The binder covers a patch of strands, neighboring helices and loops on a VRR-NUC domain-containing protein from Bacillota, a surface that mixes exposed hydrophobic side chains with charged ones. The binder is a nanobody, numbered sequentially along its chain rather than by an antibody scheme. All structures and binding effects here are predicted by computation, not measured.

Target sequence: MKAPSESAEQIELFRWAGYSRGKYPELELMHHIPNGGKRSEIEAARFKREGVLAGVSDIFLPVARGKYHGLYIEMKAQKGKVSDHQKWWIEEVTKQGYLAEVCYGWEMAKDVIVNYLEVTL

Starting nanobody: QVQLQESGGGLVQAGGSLRLSCAASGRTSSINSMGWFRQAPGKEREFVATIRLDIGLTYYTDSVKGRFTISRDNAKNTVYLQMNSLKPDDTAVYYCAASTAASVLGPNEEQKDYWGQGTQVTVSS

Folding the sequences together gives this model.
């Protein structure tokens, strides 16, 4: 059986998030930042002029907890690799007071999100 | 640069408990997370648990959830693994690991910068 794709993992995470909004209402704010996909050269140039930025994490939860302003998640399939652009983004938003994590599969991402939302300071 | 020293391993009967310690020394201010891996005879080393040192955020492999608890004492540069309800399948050498990366909870051992020598845990039936 093939391991789920990164897209399949992300879809499952948002299905869980939809189901879990009763317990964690903050999940209403969680969203995908669409930075990828196949594009014509004309579309790619337009998106670049519109401010698409390489390396931006797939998922943002703009909910403050403790000293952190929000949580970025870079979603990966189990054997996915983190690009240099993605490492750069993670490092930079960490400097700005965001928590950022690379998550291998939706269940890891779920655990990270739940732990983040349950942080008390 | 950083040295990790495990302690607290030993022999215990199934259903029992042990607490492992990992003390970090050297240039510890660069460490963002610490955690535990284990290797049973004839198996690949596997992830057990990790903790972010700045905020106490934790992540566990599924087989230990609810039984194992990772915790930290930043004043002593030490993390602990409280292992309860031990099973024979938990028998392994347990290794402490540390990471300097900004994203630090992942289970991938290739992203861990420092490793301890390991401590043996043996759970008898």

At the start, the binder's CDR3 hydrogen-bonds to the target strand carrying E101 and V102. CDR2 reaches target Y68, L99, E101 and the stretch from M108 to V119, while framework K65 forms a salt bridge with target D111. Each mutant is built on and compared with the best design so far, called the template.

## Mutant 1: N108W

The N108W change seems to do nothing to predicted binding. In CDR3, N108 has no stable contact with the target, whereas tryptophan rests against target Y104. The added aromatic contact brings no evident advantage, and the template keeps N108.

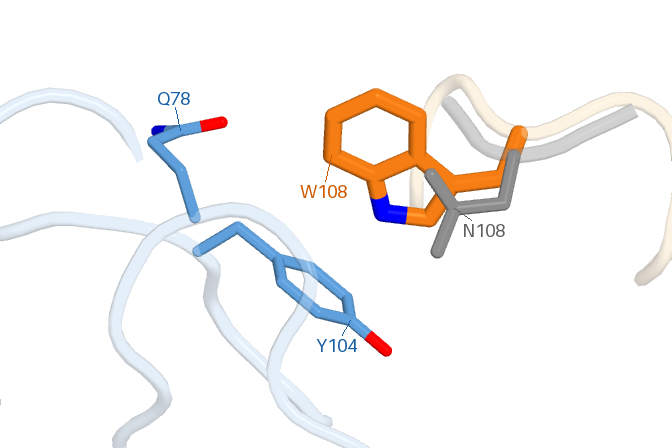
N108W near target Q78 and Y104, with the old side chain gray, the new one orange and target residues blue. In every panel, a dashed line is a polar contact in that particular model; only those that persist from model to model count as bonds in the text.

## Mutant 2: Y59F

Here's what Y59F does to this binder: it leaves predicted affinity about the same. The CDR2 tyrosine lies against target M108; phenylalanine keeps that contact and also meets target D111. The hydroxyl appears dispensable, but the change is not adopted.

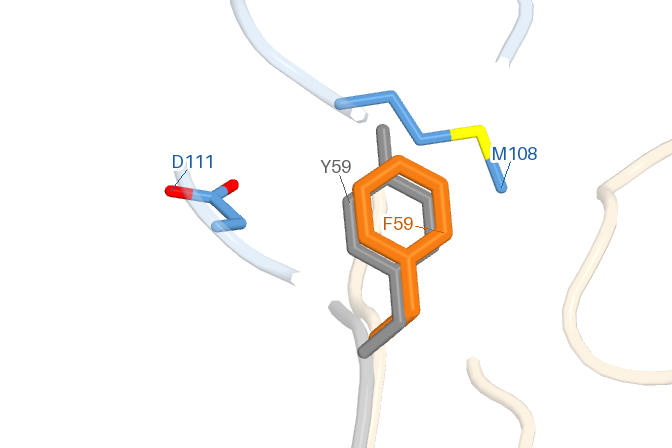
Y59F beside target M108 and D111.

## Mutant 3: N108L

Predicted affinity class for N108L: unaltered. Like tryptophan, leucine reaches target Y104, where the asparagine has no lasting contact. Hydrophobic contact alone seems to earn little here, and the template stands.

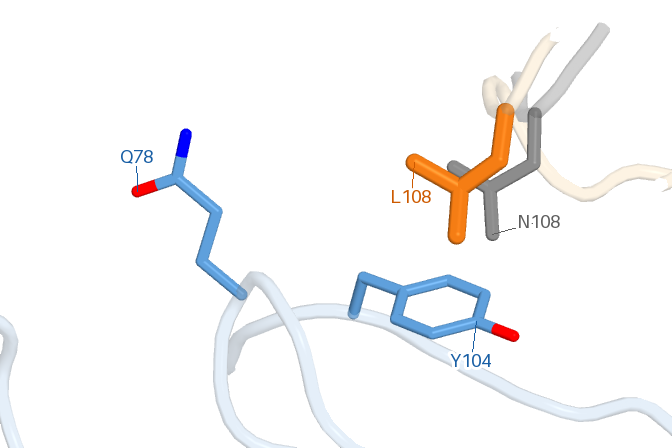
N108L with target Q78 and Y104.

## Mutant 4: Y59D

The Y59D change seems to hurt predicted binding badly. The mutant has no reliable modelled placement, so its contacts are unknown. Aspartate removes the ring that covers target M108 and would bring a negative charge near target D111; either could explain the loss. Y59 stays.

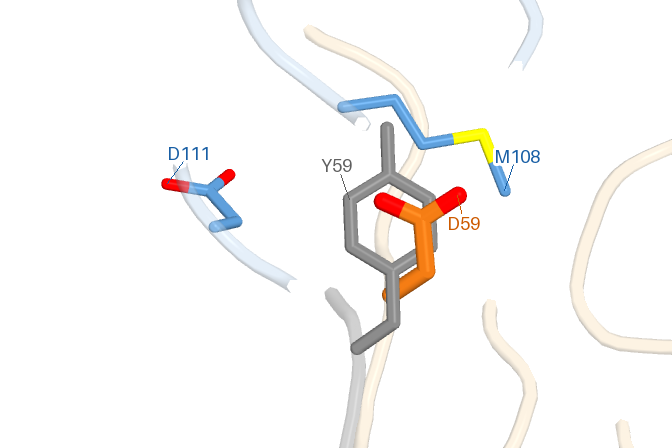
Y59D with target M108 and D111.

## Mutant 5: L105P

Here's what L105P does to this binder: it sharply lowers predicted affinity. In CDR3, L105 sits against target E101 and M108 and hydrogen-bonds to E101 through its backbone. The mutant cannot be placed with confidence. Proline lacks a backbone NH and restricts loop shape, so it probably disrupts both the bond and the packing. The template keeps L105.

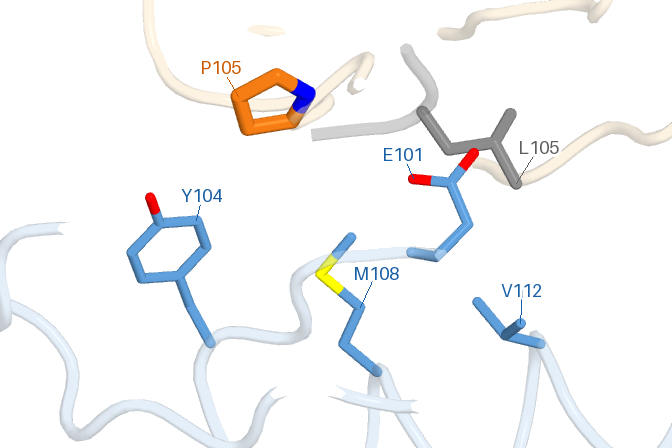
L105P laid onto the template's pose, with target E101, Y104, M108 and V112.

## Mutant 6: G106Y

Predicted affinity class for G106Y: essentially unaltered. This CDR3 glycine only grazes target E101 and M108, while tyrosine leans on target Y104. Elsewhere, binder R52 gains a hydrogen bond to target Y68, and binder D54 meets target K67 and Y68. The extra contacts yield no clear benefit, so G106 remains.

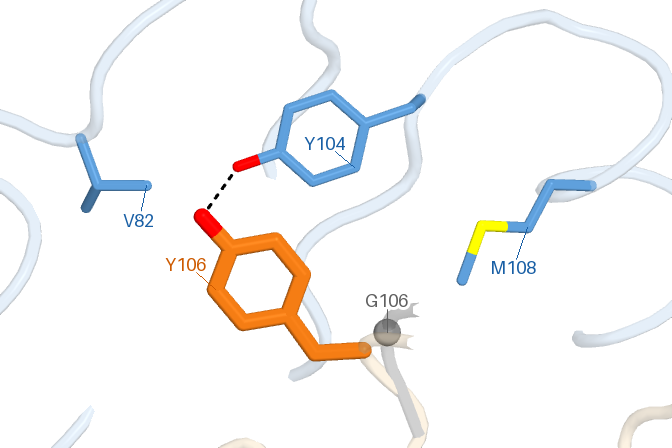
G106Y among target V82, Y104 and M108.

## Mutant 7: Y59H

The Y59H change seems to make little difference to modelled binding. Histidine preserves the contact with target M108, while binder framework D62 comes near the similarly charged target E107. Since tyrosine, phenylalanine and histidine perform alike and aspartate does much worse, a ring is plausibly what matters. The template is unchanged.

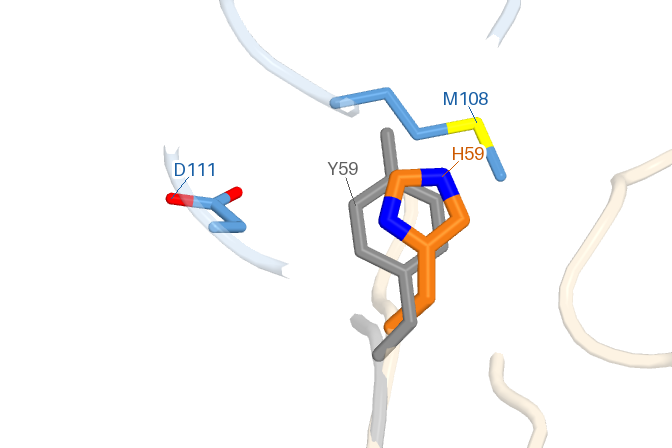
Y59H next to target M108 and D111.

## Mutant 8: V104A

Here's what V104A does to this binder: it greatly raises predicted affinity. Both residues at this CDR3 position hydrogen-bond to target E101 through the backbone. The new contacts are in CDR2: R52 hydrogen-bonds to target Y68, and D54 settles against target K67 in a salt bridge.

The smaller side chain may let the binder seat more comfortably. Some of these contacts also appear with G106Y, without benefit, so they are at most a partial explanation. This mutant becomes the template.

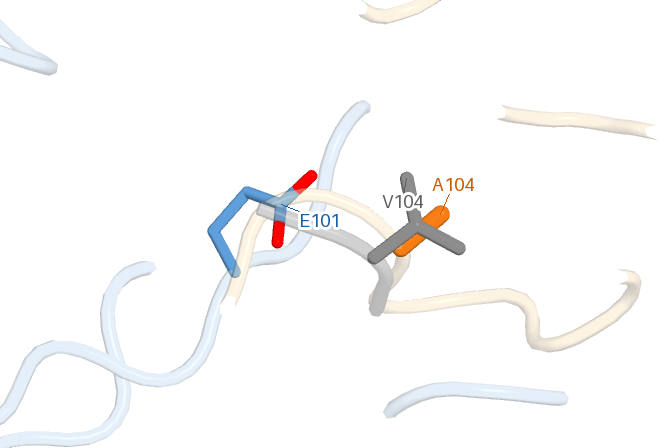
V104A beside target E101.

## Mutant 9: A102F

Predicted affinity class for A102F: compromised. In CDR3, alanine and phenylalanine both touch E91 and T94 on a target helix. Binder R52 trades its hydrogen bond to target Y68 for one to the backbone of target A100, and binder D54 loses its packing and salt bridge with target K67.

New contacts from binder I55 to target L99 and binder S103 to target E101 apparently do not compensate. The bulky ring may shift how the binder sits, and A102 is kept.

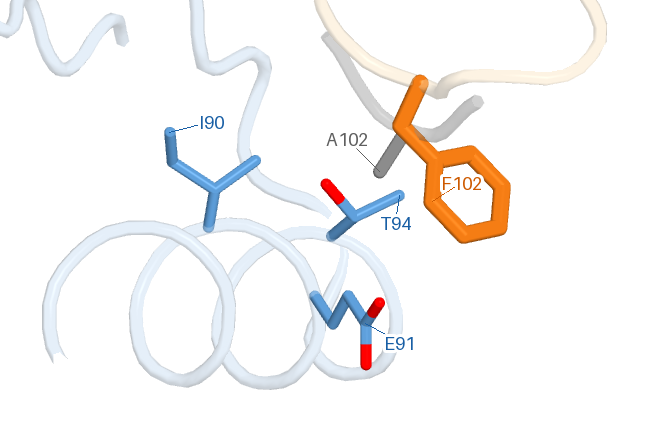
A102F with target I90, E91 and T94.

## Mutant 10: S103R

The S103R change seems to do severe harm to predicted binding. This CDR3 serine hydrogen-bonds to target E101 and the backbone of target V102. With arginine, no dependable bound arrangement emerges. Although its charge complements E101, it is probably too large to fit so close to the strand. The template retains S103.

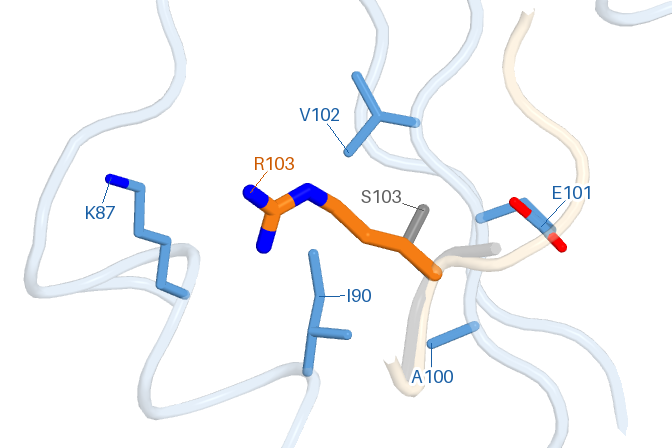
S103R among target K87, I90, A100, E101 and V102.

## Mutant 11: A104E

Here's what A104E does to this binder: it lowers expected affinity by a wide margin. The backbone hydrogen bond from this CDR3 position to target E101 disappears, leaving only a glancing contact. As with A102F, CDR2 loses the R52 bond to target Y68 and the D54 contacts with target K67, and the same alternative contacts form with target L99, A100 and E101.

Repulsion from target E101 is a likely cause, and the weaker showing of valine suggests that size matters too. A104 stays.

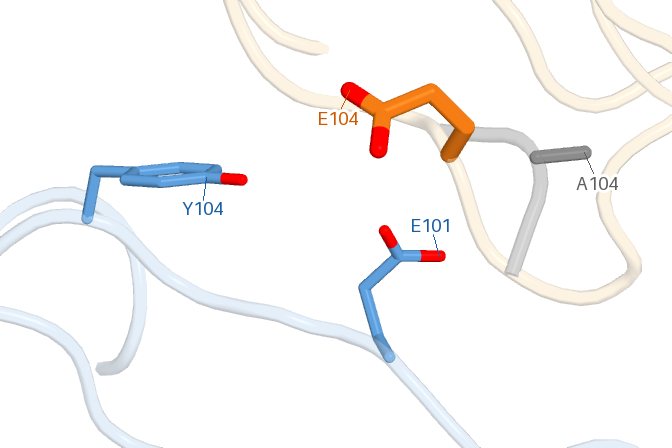
A104E near target E101 and Y104.

## Mutant 12: S103N

Predicted affinity class for S103N: about unaltered. Asparagine exchanges the serine's hydrogen bonds for packing against target I90, E101 and V102, while binder A102 loses touch with target E91. Packing may offset the lost bonds, suggesting room for a modest side chain, though not for arginine. The change is not carried forward.

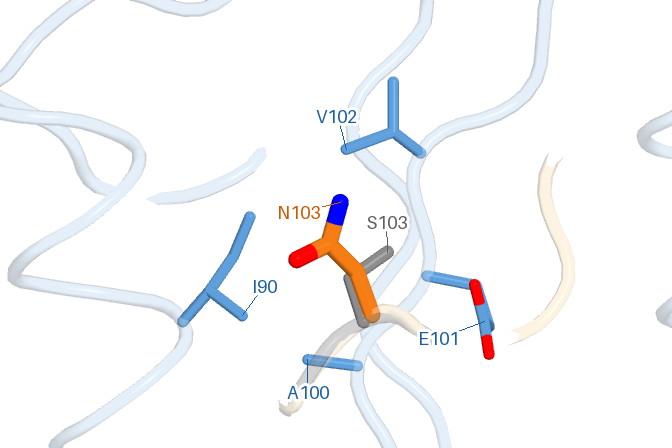
S103N with target I90, A100, E101 and V102.

## Mutant 13: R52K

The R52K change seems to hurt predicted binding. Lysine keeps this CDR2 position's contact with target L99 and salt bridge with target E101, but drops the hydrogen bond to target Y68. In CDR3, A102 parts from target E91, and A104 loses its backbone bond to target E101. Charge alone appears insufficient: arginine's broad guanidinium group can join several partners and may help position both loops. R52 remains.

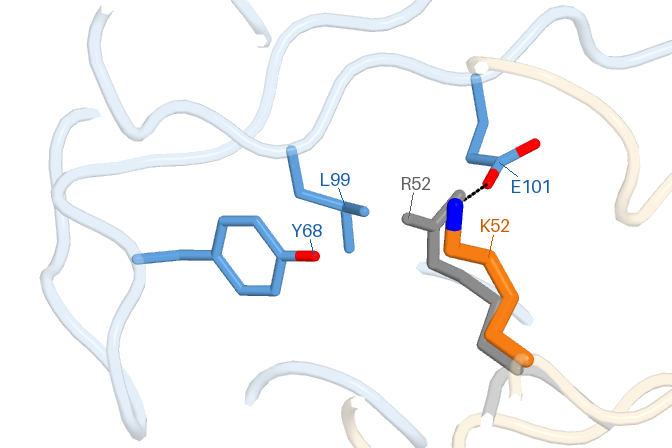
R52K beside target Y68, L99 and E101.

## Mutant 14: N108K

Here's what N108K does to this binder: it raises predicted affinity. In the current template, N108 of CDR3 already touches and hydrogen-bonds to target Y104. Lysine keeps the packing and extends to bond with the backbone of target Q78, while binder Q111 takes up a hydrogen bond to target Y104.

A long chain ending in a hydrogen-bond donor may suit this spot better than tryptophan or leucine, though those results come from an earlier template. N108K joins V104A in the template.

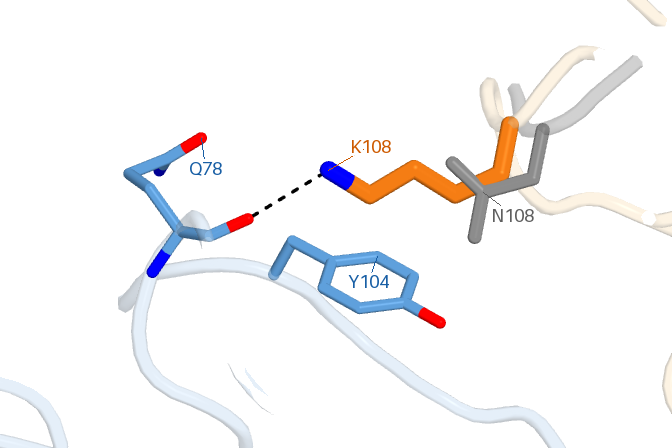
N108K near target Q78 and Y104.

## Mutant 15: L57I

Predicted affinity class for L57I: improved. In CDR2, leucine contacts target N115 and Y116, whereas isoleucine keeps only N115. The contacts do not explain the gain; branching closer to the backbone might steady the loop. The change is carried forward.

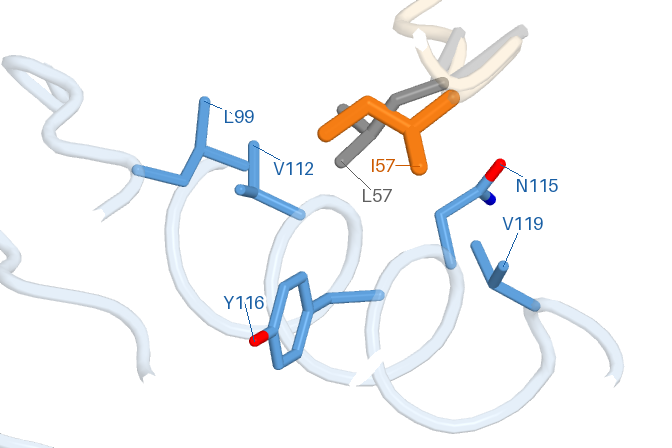
L57I among target L99, V112, N115, Y116 and V119.

## The resulting design

The best design combines L57I, V104A and N108K. It is predicted to bind far better than the starting nanobody, and its interface is modelled with confidence.

Final nanobody: QVQLQESGGGLVQAGGSLRLSCAASGRTSSINSMGWFRQAPGKEREFVATIRLDIGITYYTDSVKGRFTISRDNAKNTVYLQMNSLKPDDTAVYYCAASTAASALGPKEEQKDYWGQGTQVTVSS

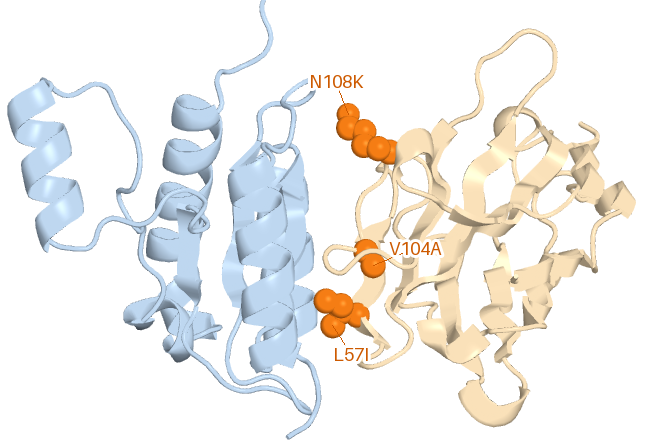
The whole final complex, with the target pale blue, the binder pale orange and side chains that differ from the start as orange spheres.

## What this target wants

The predictions favor a binder organized around target E101, which engages binder R52, S103 and the backbone of A104 and L105. They prefer arginine to lysine at binder position 52, alanine at 102 and 104, a compact polar residue at 103, and leucine over proline at 105.

Around that center, the favored binder has isoleucine at 57 against target N115, a ring at 59 over target M108, and lysine at 108 reaching target Q78 and Y104. Binder D54 and K65 form modelled salt bridges with target K67 and D111, respectively, and binder I55 adds hydrophobic packing, although no mutant tests these positions.

The predictions argue against bulky side chains at binder positions 102 to 104, acidic residues at 59 or 104, and proline at 105. Extra hydrophobic contact with target Y104 from binder position 106 or 108 is tolerated, but shows no predicted benefit by itself.